# A nanobody against the helical face of an IDEAL domain

An aspartate stands out at this site as the only acidic side chain in a patch otherwise made of leucines, an isoleucine, a tyrosine, a serine and a lysine. The target is an IDEAL domain-containing protein from Bacillales, possibly represented here by just one domain, and the binder is a 117-residue nanobody. All structures and binding effects below are inferred by computation, not observed in experiments.

Target sequence: MSLTEYNAKYEYIIRSNISDRQKALKLADLMSDMEGHLRNDIGEHRNKEAHALYKKISLLSSLL

Starting nanobody: QVQLVESGGGLVQAGDSLRLSCAASGRTVSLYKMGWFRQAPGKERERVASIYVSSGSTDYADSVKGRFTISRDNAKRTLYLQMNTLKPEDTAVYYCAAADRSLRLYWGQGTQVTVSS

Computed backbone of the complex, before any changes:
């Protein structure tokens, strides 16, 4: 799954007409998917944007 | 755009209290949820406490329950963190965070809290 696809999924979840609890659960699922992808890309500098997106999603999920 | 500015950090002794403030300016009418996070050296940033702006409902990390109290003064657009019975493990940079209703996340620059034994 590409960074563009992960960002699109993030945007979809954020804009959904669902409860904040449901958004937090879906963001956690998205993070789990990203973790697998990020592990396969260990050591690649080109993945800084993916790690930044992951951190943003993690912190928002934690606040919700 | 929302701007967040923290204050109230400092060096204190174990057992002391501190009160952190976070002033919010800009488009604060759209804020949905606010919180305090902290980041100790070598650790990931973690949530300490959160509050729903409209209802005032709060939540706390287990490590601070019973010692820390989050509150907000809607008239002053100011978020507070009252930290009692401080321990050396509470040493961290403390960040104010806010999410608007579109879930855009805003951060302050942080304030250092150092608790010596």
């Amino acid at each position: 799954m590409s960074l563009t696809e992960y960002n699109a999924k993030y945007e979809y979840i954020i804009r959904s007409n669902i409860s904040d609890r449901q958004k937090a659960l879906k963001l956690a699922d998205l993070m789990s998917d990203m973790e697998g992808h990020l592990r396969n890309d260990i050591g690649e500098h080109r993945n800084k944007e993916a790690h930044a997106l992951y951190k943003k999603i993690s912190l928002l999920s934690s606040l919700l | 755009q929302v701007q967040l500015v923290e204050s109230g950090g400092g060096l204190v002794q174990a057992g002391d209290s501190l009160r952190l403030s976070c002033a919010a300016s800009g488009r604060t009418v759209s804020l949905y949820k606010m919180g305090w996070f902290r980041q100790a050296p070598g650790k990931e940033r973690e949530r300490v406490a959160s509050i729903y702006v409209s209802s005032g409902s709060t939540d706390y990390a287990d490590s601070v329950k019973g010692r820390f109290t989050i509150s907000r003064d809607n008239a002053k657009r100011t978020l507070y963190l009252q930290m009692n019975t401080l321990k050396p493990e509470d040493t961290a940079v403390y960040y104010c965070a806010a999410a608007d209703r579109s879930l855009r996340l805003y951060w302050g620059q942080g304030t250092q809290v150092t608790v010596s034994s």

Numbering runs sequentially along each chain and follows no antibody scheme. The aspartate is the target's D20. It lies in a helix, as do Y10, I14, K23, L59, L60, S62 and L63, while L64 ends the chain in a loop.

In the starting model, the nanobody's CDR1 hydrogen-bonds to D20 through Y32 and to the backbone of L63 and L64 through K33. In CDR3, L103 rests against I14, K23 and L64, and L105 against L59 and L60. The binder's framework also takes part: F37, R45 and W107 surround L59, F37 extends to S62 and L63, and R47 bonds to the backbone of S62.

Each candidate is made from the best design so far, called the parent, and compared with it. Substitutions are always in the nanobody.

## 1. S50→N and S102→T

This variant's affinity for the target is estimated to be lower than the parent's. S50 in CDR2 only grazes the target's L63, and S102 in CDR3 only grazes I14. Both replacements are polar and somewhat larger, and with them the complex cannot be modelled reliably. Neither can be blamed alone, and both are dropped.

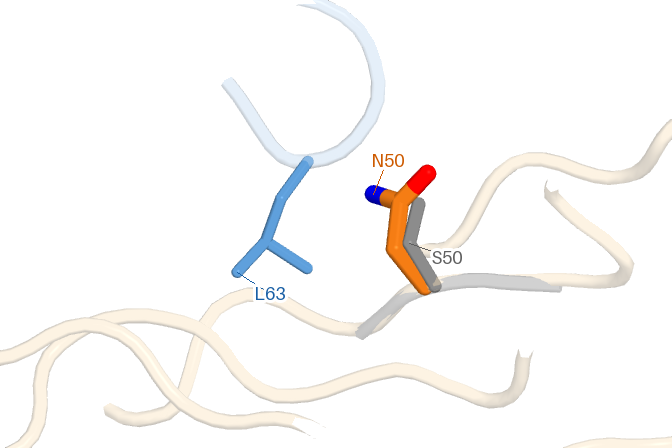
S50→N beside the target's L63, with the old side chain in gray, the new one in orange and the target's residues in blue. Here and below, any dashes link polar atoms that lie close in one sampled model; the description keeps to bonds found in a majority of the models.

## 2. G35→M and S102→V

After these substitutions, the predicted affinity is lower. G35 in CDR1 lies at the margin of the target's L63, and S102 at the margin of I14. Greasier side chains might seem suited to such neighbors, yet no dependable binding arrangement emerges. Methionine may need room that glycine's position lacks, although the paired change leaves that open. The parent stays.

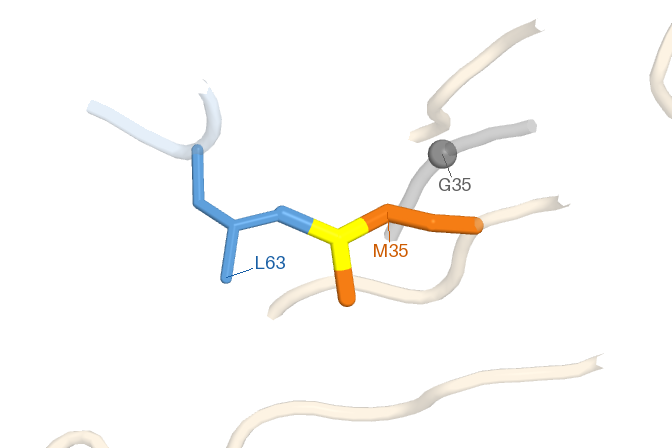
G35→M near the target's L63.

## 3. L105→M

In the L105→M variant, the modelled interaction with the target is greatly strengthened. The CDR3 leucine lies against the target's L59 and L60; methionine keeps both and also reaches L63. Its longer, unbranched chain probably fits among the leucines more closely while remaining hydrophobic. The binder's F37 loses contact with S62, apparently at little cost. This candidate becomes the parent.

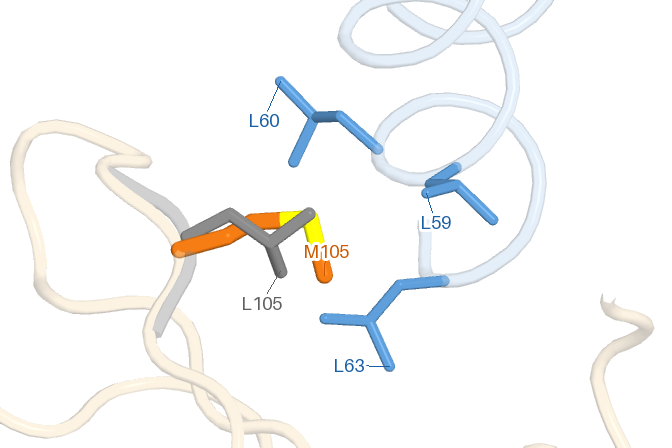
L105→M with the target's L59, L60 and L63.

## 4. Y32→W and M34→F

Carrying Y32→W and M34→F, the binder is expected to attach much less firmly. In the parent's CDR1, Y32 leans on the target's D20 and hydrogen-bonds to it, while M34 scarcely meets L63. The variant has no trustworthy placement on the target. Tryptophan changes both the ring's size and the position of its donor, and phenylalanine could disturb the nanobody's own packing. Either might be responsible, and neither is kept.

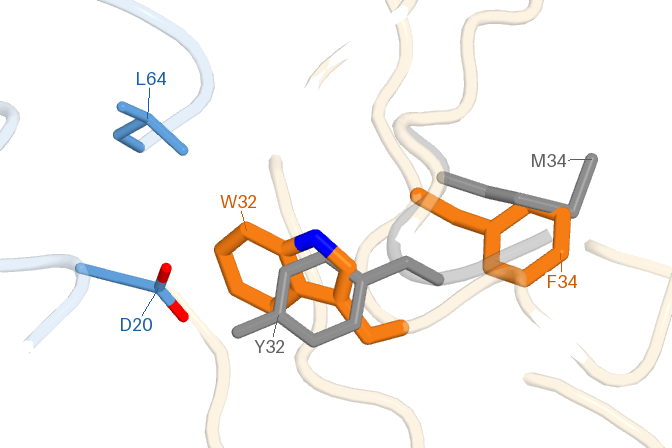
Y32→W and M34→F, shown with the target's D20 and L64.

## 5. Y32→L

With Y32→L, the binder is predicted to bind less readily. Leucine still touches the target's D20 but cannot donate a hydrogen bond. The binder's Y52 in CDR2, which also bonds to D20 in the parent, loses that bond too. A carboxylate covered by hydrocarbon and deprived of polar partners is a plausible source of the penalty. The tyrosine stays.

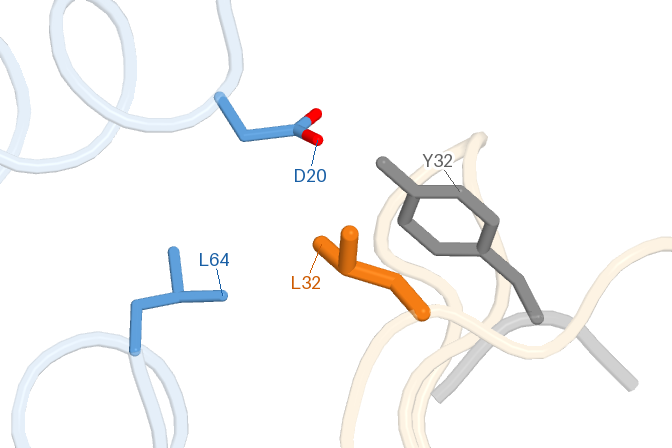
Y32→L with the target's D20 and L64.

## 6. A98→V

The A98→V variant's affinity is estimated to be far below the parent's. This CDR3 alanine brushes the target's L63, whereas valine makes no consistent contact. Elsewhere, the binder's Y52 loses its bond to D20, and its R104 comes close to the target's R15, a like charge. The branched side chain may therefore act indirectly, by shifting the loop or the docking angle. The substitution is discarded.

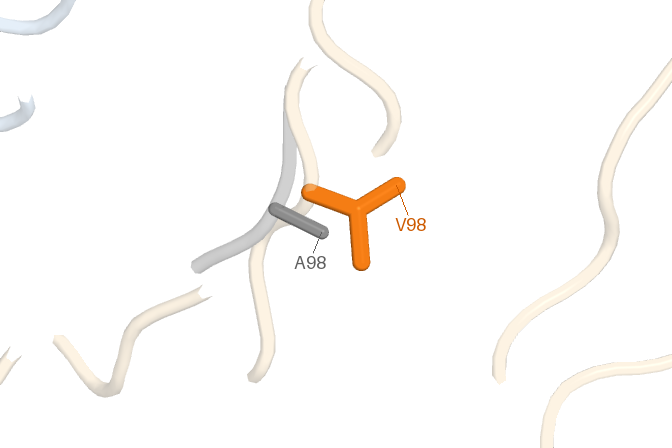
A98→V, with no target residue near enough to be drawn.

## 7. G35→W

After G35→W, the computed affinity is much lower. The smallest residue, just within reach of the target's L63, becomes the largest, and the model no longer settles on a credible complex. As this substitution stands alone, it suggests that the space left by glycine is needed, perhaps to admit L63. The parent is unchanged.

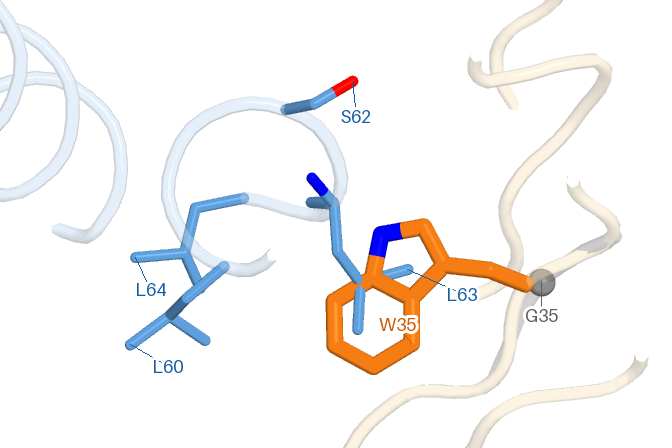
G35→W laid onto the parent's pose, with the target's L60, S62, L63 and L64.

## 8. A99→K

In the A99→K variant, the predicted interaction is severely weakened. A99 in CDR3 makes only glancing contact with the target's L63, and the lysine variant cannot be positioned with confidence. A long, charged side chain is probably hard to accommodate beside leucines, though size and charge cannot be separated here. Alanine is retained.

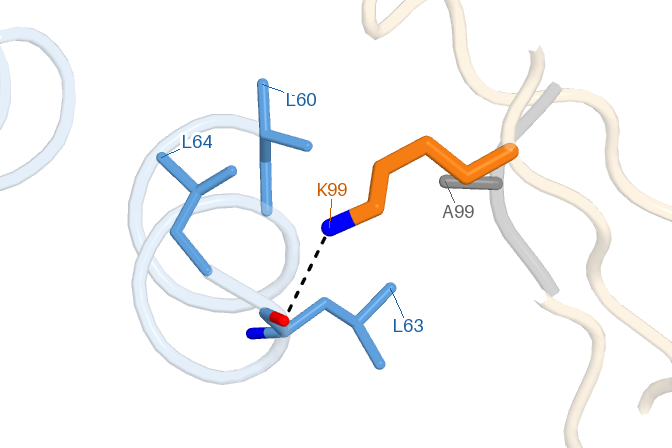
A99→K with the target's L60, L63 and L64.

## 9. S50→M

Carrying S50→M, the binder is expected to hold the target far less firmly. Serine sits at the edge of the target's L63, and methionine yields no reliable complex. Being chemically compatible with leucine is evidently not enough. Together with the earlier asparagine candidate, this points to a shortage of room, and serine stays.

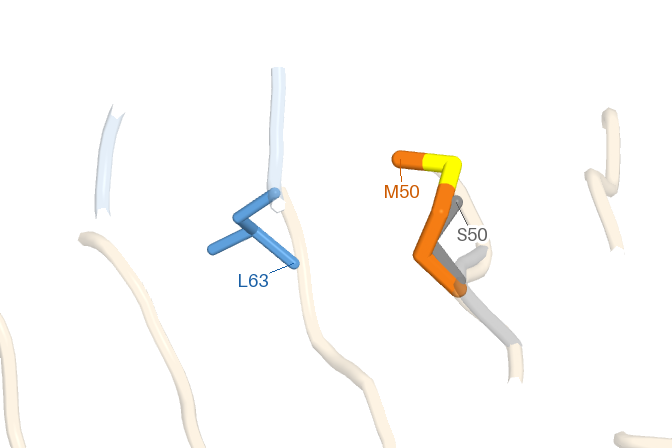
S50→M laid onto the parent's pose beside the target's L63.

## 10. Y52→F

With Y52→F, the binder is predicted to bind much less readily. The substitution removes only the hydroxyl through which this CDR2 tyrosine bonds to the target's D20, yet the binding arrangement becomes uncertain. The likely inference is that the hydrogen bond matters and a bare ring cannot stand in for it. Y52 is kept.

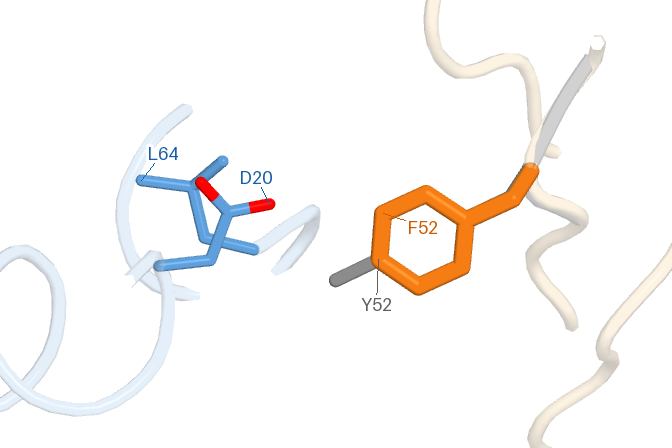
Y52→F laid onto the parent's pose, with the target's D20 and L64.

## 11. Y52→S

The Y52→S variant's estimated affinity is lower than the parent's. Serine has a hydroxyl but appears too short to deliver it to the target's D20, and it makes no lasting contact. The binder's K33 also loses its bond to the L63 backbone. Position 52 seems to need both a donor and reach, so the parent stands. The contacts do not explain why serine costs less than phenylalanine.

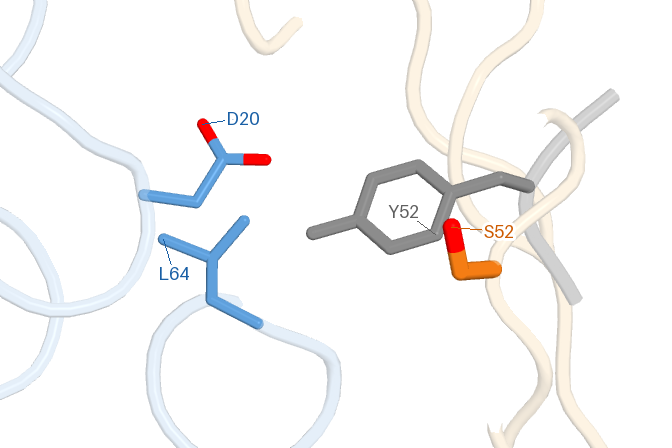
Y52→S with the target's D20 and L64.

## 12. S50→F

After S50→F, the modelled affinity is far lower. A rigid ring replaces the serine that skims the target's L63, and no convincing complex results. Polar, flexible and aromatic replacements have now all appeared in poorer candidates. Each is larger than serine, making crowding the simplest reading. The substitution is dropped.

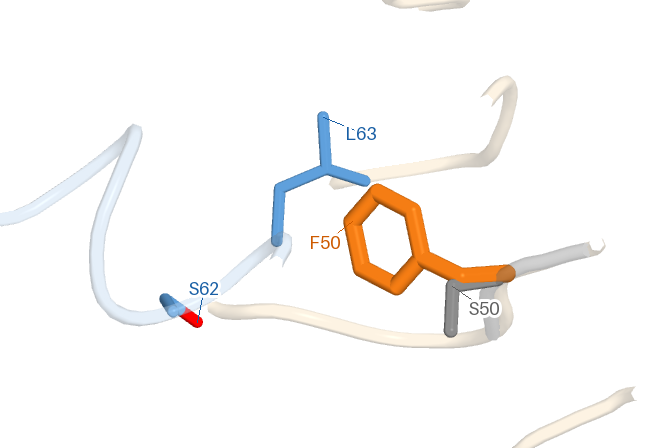
S50→F laid onto the parent's pose, with the target's S62 and L63.

## 13. G35→I

In the G35→I variant, the computed interaction is greatly weakened. Glycine's faint contact with the target's L63 gives way to an unresolved binding arrangement. Isoleucine is much smaller than tryptophan, so even moderate bulk seems excessive, whether it obstructs the target or strains the nanobody's fold. Glycine remains.

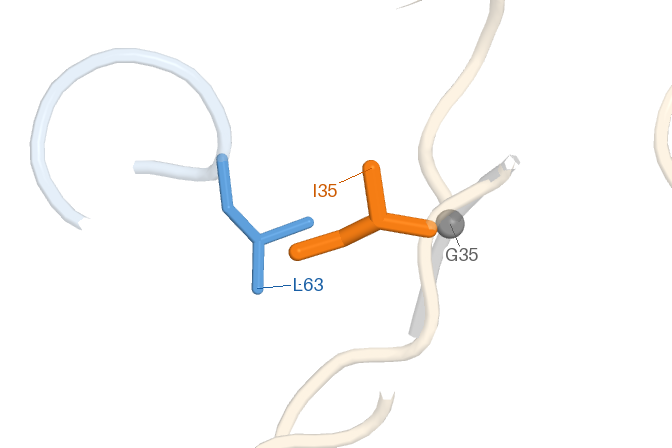
G35→I laid onto the parent's pose beside the target's L63.

## 14. Y32→H and S102→Y

Carrying Y32→H and S102→Y, the binder is expected to attach more firmly. Histidine preserves the hydrogen bond to the target's D20 with a smaller ring, though it no longer lies as closely against it. Y102, like the serine before it, only grazes I14. These contacts do not account for the gain, and neither substitution can be credited alone. Both pass into the new parent.

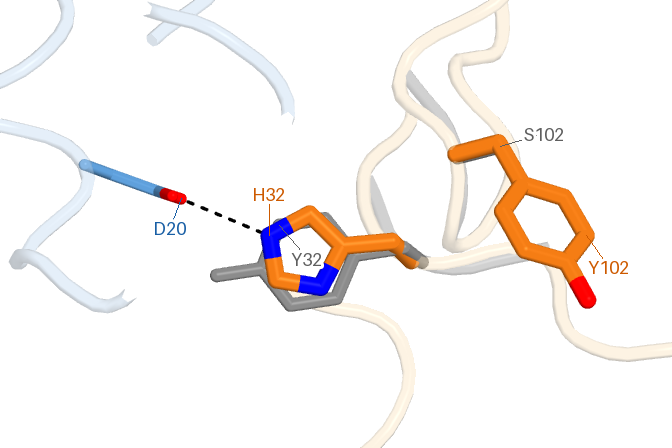
Y32→H and S102→Y, shown with the target's D20.

## 15. M105→A

With M105→A, the binder is predicted to bind less readily. Methionine spans the target's L59, L60 and L63, whereas alanine retains only L60. The interface adjusts: the binder's A97 meets L59, R104 forms a salt bridge with E11, and R47 gains a bond to the L63 backbone while losing its packing against S62. These additions apparently fail to repay the lost hydrophobic contact, and methionine stays.

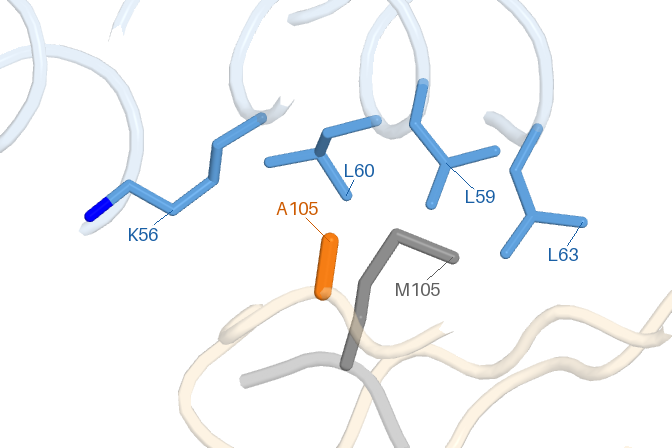
M105→A with the target's K56, L59, L60 and L63.

## 16. L103→Y

The L103→Y variant's affinity is estimated to be higher than the parent's. In the parent, this CDR3 leucine nestles against the target's I14, K23, L60 and L64. Tyrosine keeps all of them and extends to D20, touching it and forming a hydrogen bond. It probably suits this mixed surface because the ring serves the nonpolar atoms while the hydroxyl serves the carboxylate. This candidate becomes the parent.

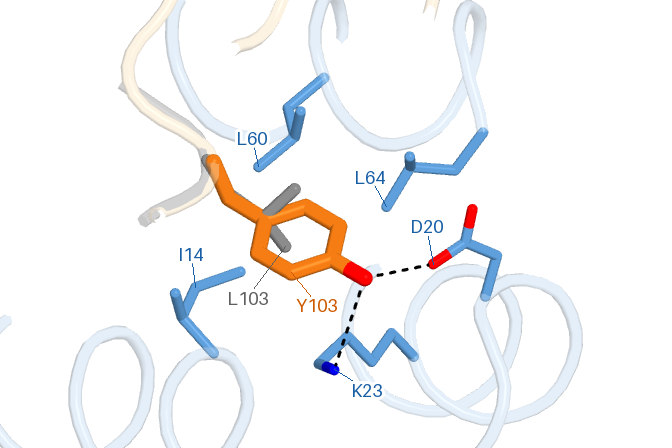
L103→Y with the target's I14, D20, K23, L60 and L64.

## 17. K33→L

After K33→L, the predicted affinity is about the same. The CDR1 lysine lies against the target's L63 and bonds to the backbone of L63 and L64. Leucine gives up those bonds but makes nonpolar contact with both residues. The binder's F37 loses its contact with S62, which the parent has regained. Packing may roughly offset the lost hydrogen bonds, and with no clear advantage the parent is retained.

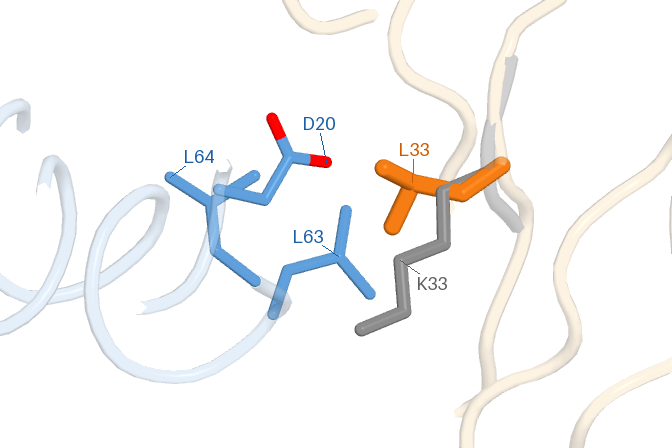
K33→L with the target's D20, L63 and L64.

## What the target asks of a binder

The best design is candidate 16, which carries Y32→H, S102→Y, L103→Y and L105→M. It is predicted to bind far better than the starting nanobody, and its interface is modelled with confidence.

Final nanobody: QVQLVESGGGLVQAGDSLRLSCAASGRTVSLHKMGWFRQAPGKERERVASIYVSSGSTDYADSVKGRFTISRDNAKRTLYLQMNTLKPEDTAVYYCAAADRYYRMYWGQGTQVTVSS

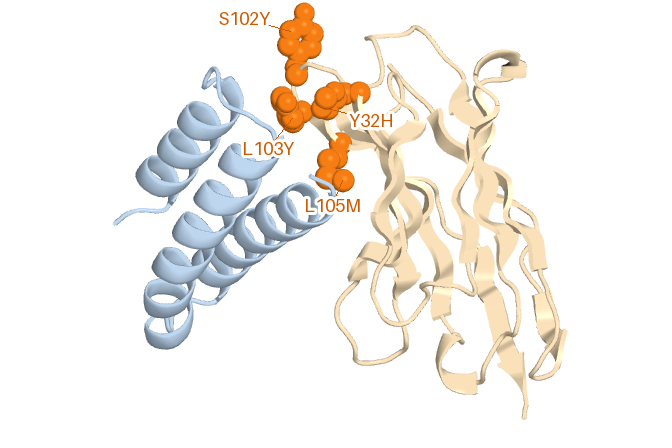
The final complex, with the target in pale blue, the binder in pale orange and the side chains that differ from the start as orange spheres.

The predictions favor hydrogen-bond donors around the target's D20, supplied by the binder's H32, Y52 and Y103. Leucine at 32 and phenylalanine or serine at 52 are all disfavored, suggesting that a donor must be both present and within reach. Tyrosine at 103 has the further merit of covering I14, K23, L60 and L64. H32 and Y102 are supported only as a pair.

Across the target's L59, L60 and L63, the predictions favor a long, flexible hydrophobic side chain at binder position 105, where methionine surpasses leucine and alanine. The framework residues F37, R45, R47 and W107 complete this side of the interface, though their alternatives are untested. At 33, lysine's backbone bonds and leucine's packing serve about equally.

The main thing to avoid is added bulk at the binder's G35, S50, A98 and A99. Their light contact with the target's L63 can look like space waiting to be filled, but every enlargement tried there is predicted to weaken binding.